Researcher: A tyrosine on one of the helices of the terminase small subunit sits in the patch that this nanobody faces.

The target sequence is MASKQTKAIILMVTTEKSQKEIAKEIGIDETTISRWKKQEDFNKAKKDYEREYLSSLSAKALRTLAELLDSNTDYVRLAAAKDILDRTGYKPTESIEMIRPVEETAESLAQLIEKQKAVQYAGQDG

The starting nanobody is QVQLQESGGGLVQPGGSLRLSCAASGRTSSFYQDGWFRQAPGKGREFVASIDFLGFAIDYTDSVKGRFTISRDNAKNTMYLQMNNLKPEDTATYYCARKSLVNFDYDPSNFDHWGQGTQVTVSS

The predicted pose of the binder on its target:
Amino acid sequence: MASKQTKAIILMVTTEKSQKEIAKEIGIDETTISRWKKQEDFNKAKKDYEREYLSSLSAKALRTLAELLDSNTDYVRLAAAKDILDRTGYKPTESIEMIRPVEETAESLAQLIEKQKAVQYAGQDG
Amino acid sequence: QVQLQESGGGLVQPGGSLRLSCAASGRTSSFYQDGWFRQAPGKGREFVASIDFLGFAIDYTDSVKGRFTISRDNAKNTMYLQMNNLKPEDTATYYCARKSLVNFDYDPSNFDHWGQGTQVTVSS
């Protein structure tokens, strides 16, 4: 059975509901949530859920990239992918290499993709 | 645009078991909750069980606690309801449903998508 702490965490992470709205929905006093926010076990559980939630958004972003690669408009593909990644909490590593002349880096697009994958995994692992 | 399809219903004797499946296809929102409902003749749809898309929040109606288990396999985009120790009062049409609004209010009006239903009959 899901605890009220678990429900509060899910609502905090996945919605824009205020603490008061969350308390009303799960049937507790708002002060109970305030006490939970001071507890180490609660904060750890919330961080663990946030990590899983962010991971789930990465999968959707990858599916969107795959779908948008069939677009006839390169700008739309790139802009949509960047916007989705920015809003999901993924921050592509901006490197000085991305401002180098393209002619010297014709093969480096694949390397840039690999660098983004490596940075993403390193950021998640800590 | 998500489509839900139940399977696994049937006729069983009291004390028996059935496993219902709900296969999802089509586009889904980034976040959702799934549930099982049932409707006996002459009654409205009754909440049975729920699970969020990550499986962290699972709820059951009191009459099925300890007998039914909801689970999911996200690789197959499928939700399950394992029903054990079935009783005649469990006889109903069972529906799977999905809502994209995250809340813990299991009124049927909060669910956006419904399957077609599968019949479960428990009798001697």

How do the two meet, numbering each chain sequentially rather than by an antibody scheme?

Modeller: The binder's CDR2 lies against that tyrosine, Tyr49, and reaches the target's N-terminus and Lys7. CDR1 touches the target's Thr14 and Tyr53, while CDR3 covers its Ile10 and Leu11. All structures and outcomes here are computed, with each verdict coming from a predicted complex rather than an experiment. Each candidate is compared with its parent, the best design so far.

Researcher: What does p.Asp52Ile do in CDR2?

Modeller: It comes out behind in the prediction. The binder's Asp52 only grazes the target's Ile10 and Tyr49, and with isoleucine no reliable complex emerges. The position may need a polar group near the tyrosine's hydroxyl.

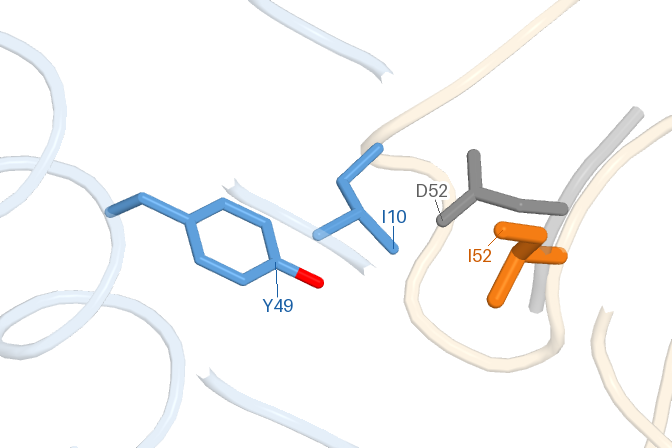
The p.Asp52Ile site beside the target's Ile10 and Tyr49, with the old side chain gray, the new one orange and target residues blue. In every panel, a dashed line is a polar contact in that particular model; the text follows the consensus of the predictions, so the two can differ.

Researcher: And p.Ala57Met, in the same loop?

Modeller: Predicted affinity falls sharply. Alanine lightly touches the target's Ala2 and Ile10, whereas the methionine candidate has no dependable placement. There is probably too little room for a long side chain.

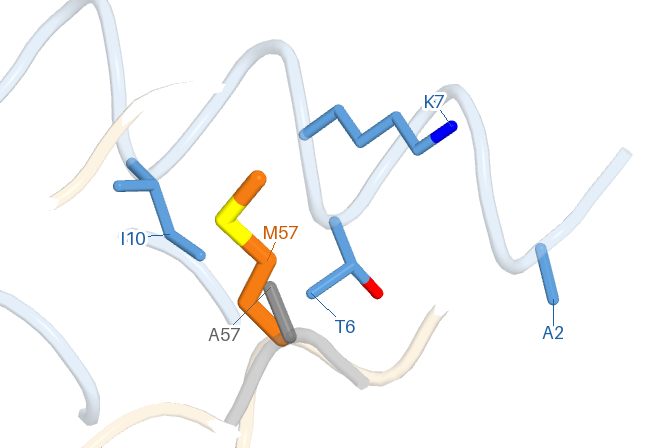
The p.Ala57Met site with the target's Ala2, Thr6, Lys7 and Ile10.

Researcher: What about p.Leu54Tyr, also in CDR2?

Modeller: It is predicted to be very damaging. Leucine rests against the target's Tyr49 and Glu52, and with tyrosine the binding geometry becomes uncertain. A rigid ring with a polar tip may fit poorly where a compact aliphatic group sits.

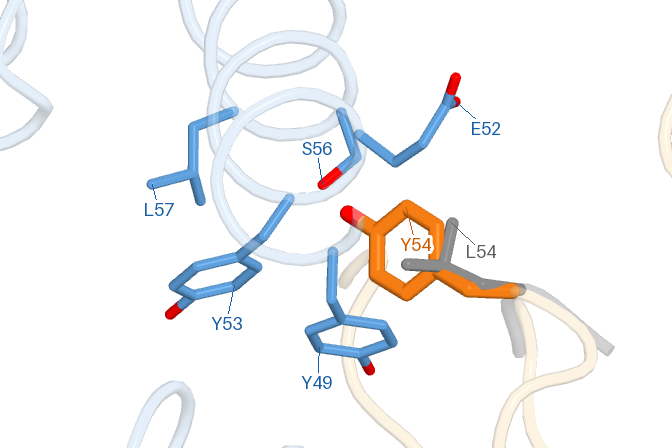
The p.Leu54Tyr candidate laid onto the parent's pose, with the target's Tyr49, Glu52, Tyr53, Ser56 and Leu57.

Researcher: How does p.Ile58Thr fare in that loop?

Modeller: Predicted binding is unchanged, so the parent stays. Either residue forms a hydrogen bond from its backbone to that of the target's Ala2, which plausibly makes the side chain secondary.

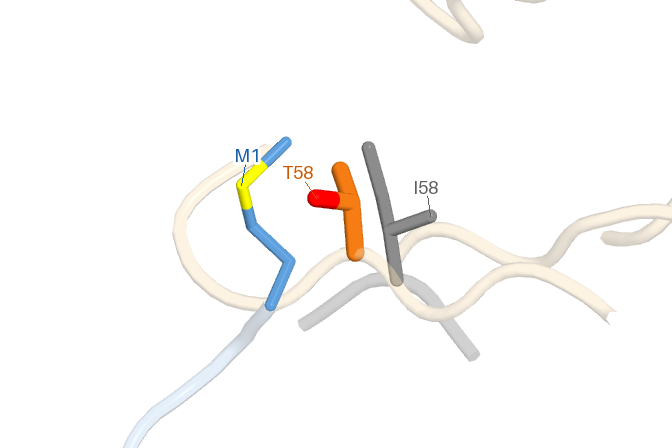
The p.Ile58Thr site near the target's Met1.

Researcher: And p.Asn103Ser in CDR3?

Modeller: It is predicted to be tolerated, without gain. Asparagine and serine both just brush the target's Leu11, Lys17 and Glu25, so shortening this polar side chain seems to sacrifice little.

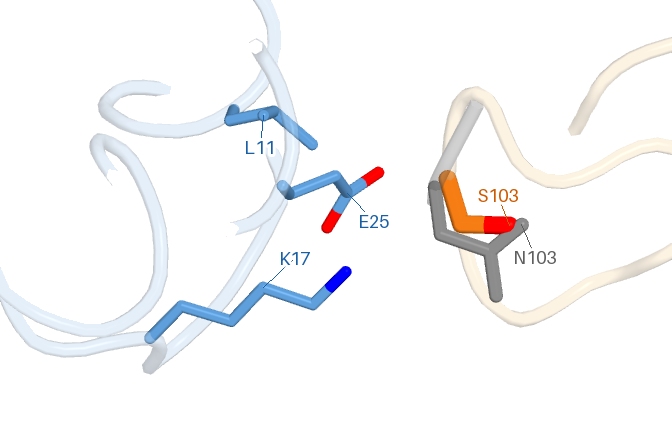
The p.Asn103Ser site, with the parent laid onto the new pose, near the target's Leu11, Lys17 and Glu25.

Researcher: What happens with p.Ile58Leu?

Modeller: Predicted affinity holds level. Leucine keeps the backbone bond to the target's Ala2 and adds one to its Met1, while the binder's Asp52 settles against the target's Ile10. These extra contacts bring no evident benefit, and the starting design remains the parent.

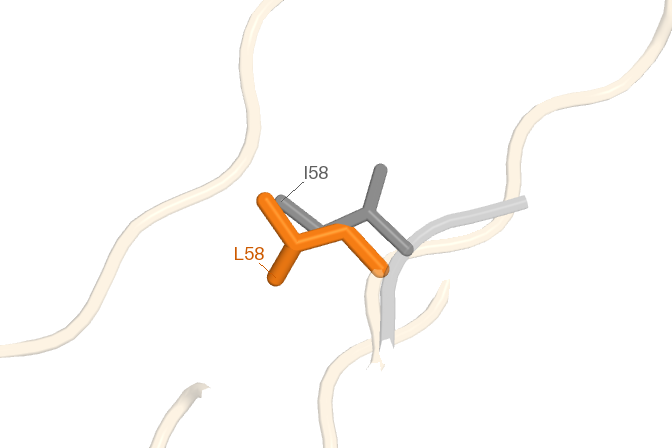
The p.Ile58Leu site, with no target residue close enough to draw.

Researcher: What about p.Lys99Gln, at the base of CDR3?

Modeller: This candidate comes out ahead in the prediction and becomes the parent. Neither lysine nor glutamine has a lasting contact with the target. Elsewhere, the binder's Asp52 gains packing against the target's Ile10, and framework Tyr60 loses its contact with the target's Met1. The Asp52 contact also appears with p.Ile58Leu, so the contacts don't explain the gain. Removing a positive charge might help the loop's shape or suit this lysine-rich target.

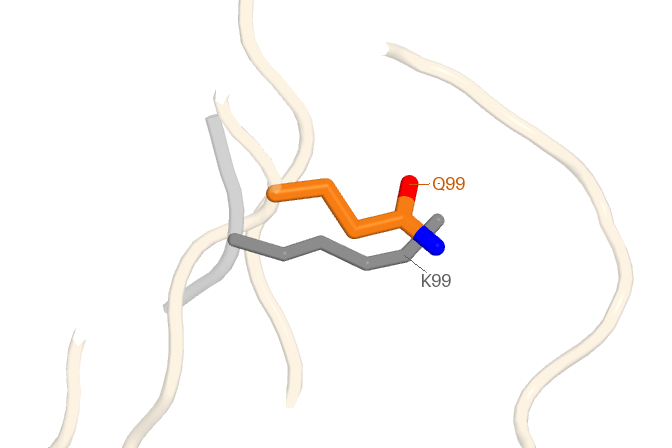
The p.Lys99Gln site, with no target residue near enough to show.

Researcher: And p.Asp59Ala in CDR2 together with p.Phe104Trp in CDR3?

Modeller: The pair is predicted to bind much worse, with no trustworthy pose. In the parent, Asp59 touches the target's Met1 and forms a salt bridge with its Lys7. Phe104 nestles against the target's Lys7, Ile10 and Leu11, with a backbone hydrogen bond to its Glu25. Alanine cannot make the salt bridge and tryptophan may crowd that surface, but their effects cannot be separated.

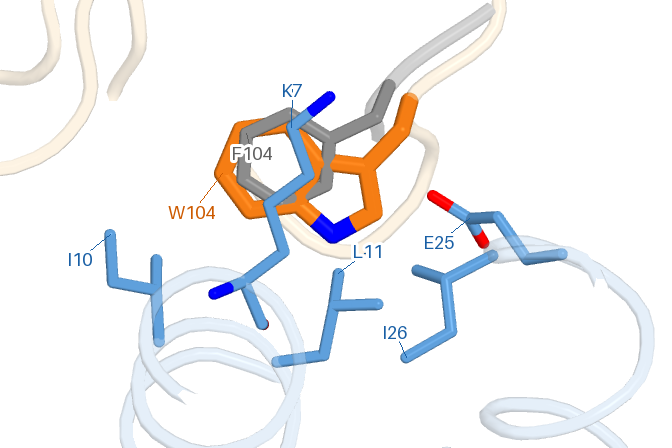
The p.Phe104Trp site, with the candidate laid onto the parent's pose, among the target's Lys7, Ile10, Leu11, Glu25 and Ile26.

Researcher: How about p.Phe56Leu with p.Asp59Gln, both in CDR2?

Modeller: Predicted binding is reduced, and the complex is again uncertain. Leucine replaces a ring lying against the target's Tyr49 and Glu52, while glutamine removes the charge paired with its Lys7. Either could matter, though both candidates lacking that charge lose ground.

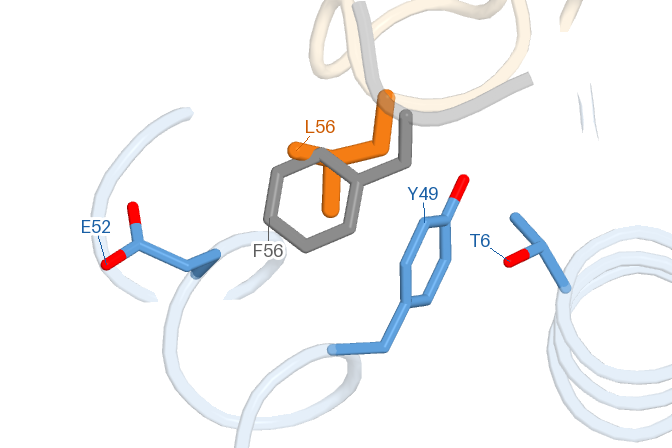
The p.Phe56Leu site with the target's Thr6, Tyr49 and Glu52.

Researcher: And p.Asp59Glu alone?

Modeller: It is predicted to bind about as well as the parent, which stays. Glutamate keeps the salt bridge to the target's Lys7, although the contact with Met1 goes, as does the backbone bond from the binder's Ile58 to Ala2. Charge appears to count for more than length here.

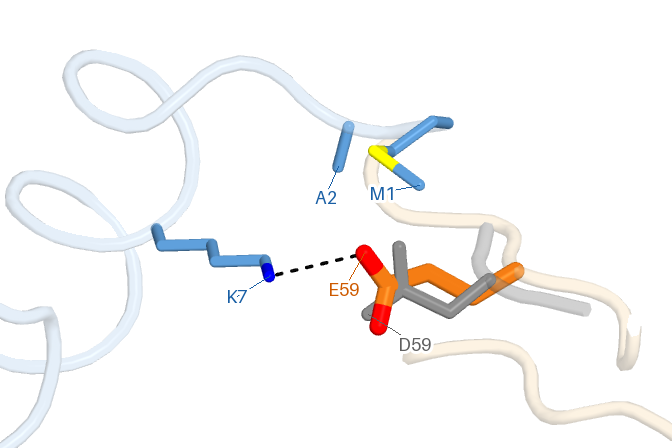
The p.Asp59Glu site with the target's Met1, Ala2 and Lys7.

Researcher: What does p.Asp52Glu do?

Modeller: Predicted affinity rises, and the substitution is carried forward. In the parent, the binder's Asp52 lies against the target's Ile10 and forms a hydrogen bond with Tyr49. Glutamate keeps both interactions and also packs against that tyrosine. Its extra methylene probably fills space while preserving the hydrogen-bond acceptor that isoleucine lacks.

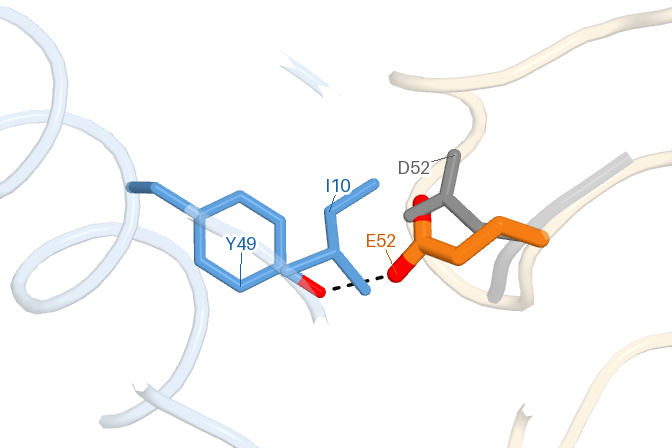
The p.Asp52Glu site beside the target's Ile10 and Tyr49.

Researcher: And p.Phe56Ile?

Modeller: The prediction treats it as tolerated, and the parent is kept. Isoleucine still contacts the target's Tyr49 but no longer the target's Glu52. The binder's own Glu52 loses its packing against Tyr49, so that contact may not wholly explain the previous gain. The binder's Val102 also loses a backbone bond to the target's Lys17. An aromatic ring seems optional at position 56.

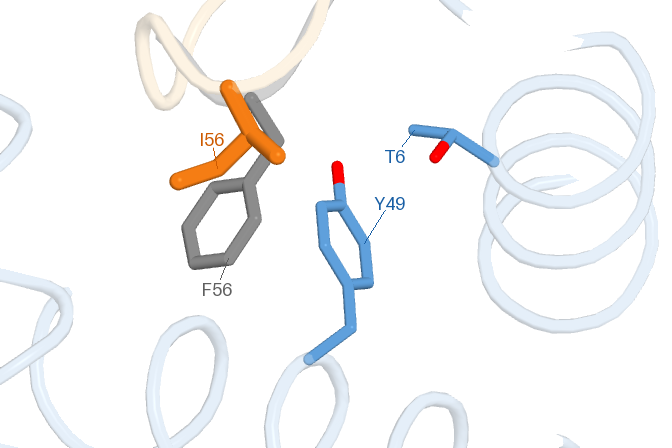
The p.Phe56Ile site, with the parent laid onto the new pose, near the target's Thr6 and Tyr49.

Researcher: What about p.Phe56Pro with p.Asp105Phe in CDR3?

Modeller: Together they come out far behind in the prediction, with no credible placement. Proline removes the ring from the target's Tyr49 and Glu52 and may distort CDR2. The binder's Asp105 only skims the target's Glu25, where phenylalanine would bring hydrophobic bulk beside a charge. Either or both could be responsible.

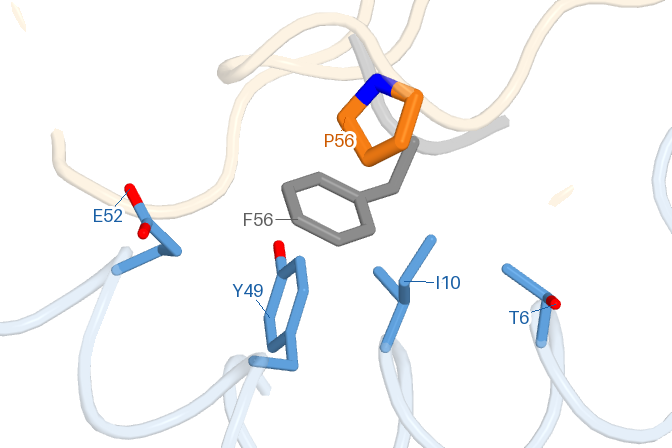
The p.Phe56Pro site, with the candidate laid onto the parent's pose, near the target's Thr6, Ile10, Tyr49 and Glu52.

Researcher: And p.Phe31Ala in CDR1 with p.Ile58Thr?

Modeller: The combination is predicted to be advantageous, and both substitutions enter the parent. Alanine keeps phenylalanine's contact with the target's Thr14 but gives up Tyr53, and the binder's Ser30 loses a hydrogen bond to the target's Lys60. Thr58 retains the backbone bond to Ala2. Since p.Ile58Thr alone is neutral in the starting design, relief of crowding at position 31 is plausible, but alanine is untested alone and the lost contacts don't explain the gain.

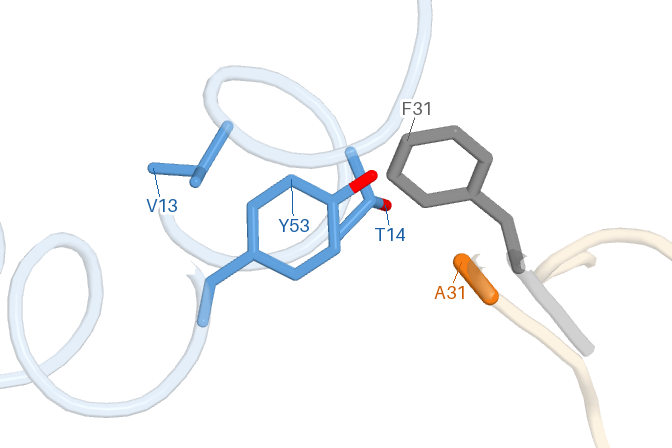
The p.Phe31Ala site with the target's Val13, Thr14 and Tyr53.

Researcher: How does p.Leu54His fare?

Modeller: It is predicted to bind worse. Like leucine in this parent, histidine lies against the target's Tyr49, Glu52 and Tyr53, and it adds hydrogen bonds to Tyr49 and the backbone of that Glu52. Those may not repay the cost of burying a polar ring. Together with the tyrosine result, this suggests a preference for an aliphatic side chain.

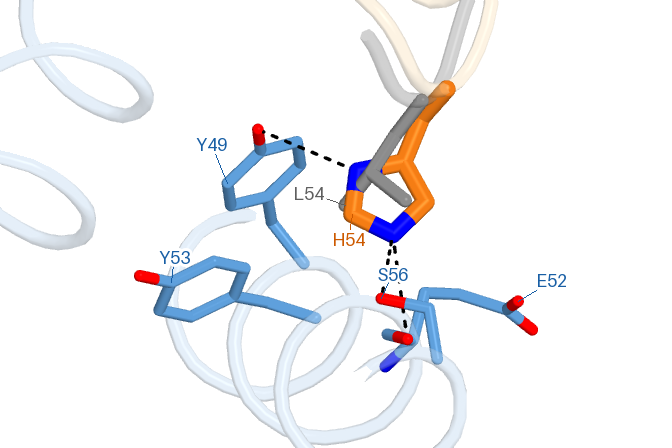
The p.Leu54His site with the target's Tyr49, Glu52, Tyr53 and Ser56.

Researcher: And p.Ser29Gly in CDR1?

Modeller: Predicted binding is unchanged, and the substitution is not kept. Both residues make only glancing contact with the target's Lys60, so the hydroxyl appears dispensable.

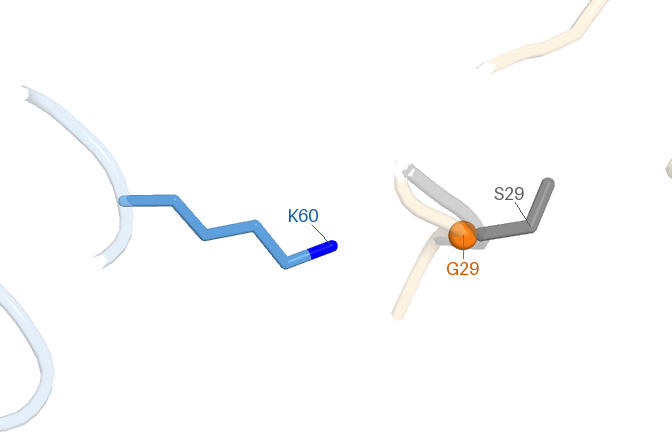
The p.Ser29Gly site, with the parent laid onto the new pose, near the target's Lys60.

Researcher: Which design is best overall?

Modeller: The one carrying p.Phe31Ala, p.Asp52Glu, p.Ile58Thr and p.Lys99Gln. It is predicted to bind far better than the start, with moderate confidence in the modelled interface.

Its sequence is QVQLQESGGGLVQPGGSLRLSCAASGRTSSAYQDGWFRQAPGKGREFVASIEFLGFATDYTDSVKGRFTISRDNAKNTMYLQMNNLKPEDTATYYCARQSLVNFDYDPSNFDHWGQGTQVTVSS

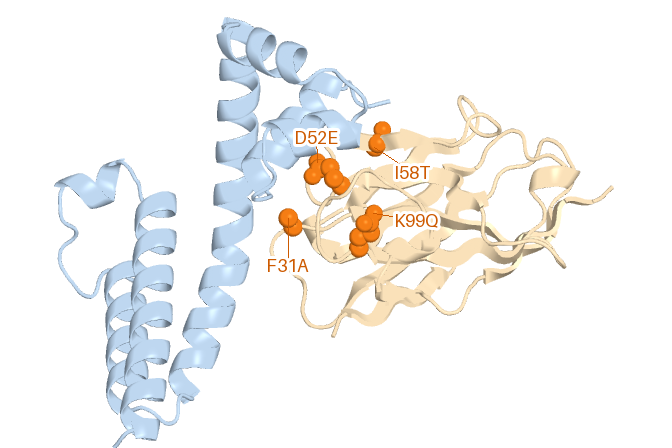
The whole final complex, with the target pale blue, the binder pale orange and side chains that differ from the start as orange spheres.

Researcher: What does this target want from a binder?

Modeller: The predictions favor a CDR2 fitted around the target's Tyr49. On the binder, that means glutamate at 52 for packing and hydrogen bonding, leucine at 54, and a hydrophobic residue such as phenylalanine or isoleucine at 56. Position 57 seems best kept small, 58 works mainly through its backbone, and an acid at 59 pairs with the target's Lys7. The binder's Phe104 covers the target's Ile10 and Leu11. Glutamine is favored over lysine at 99, and alanine suits 31, at least alongside Thr58.

The predictions disfavor isoleucine at 52, polar rings at 54 and methionine at 57. Losing the charge at 59, proline at 56, tryptophan at 104 and phenylalanine at 105 also look risky, though each appears only in a paired substitution.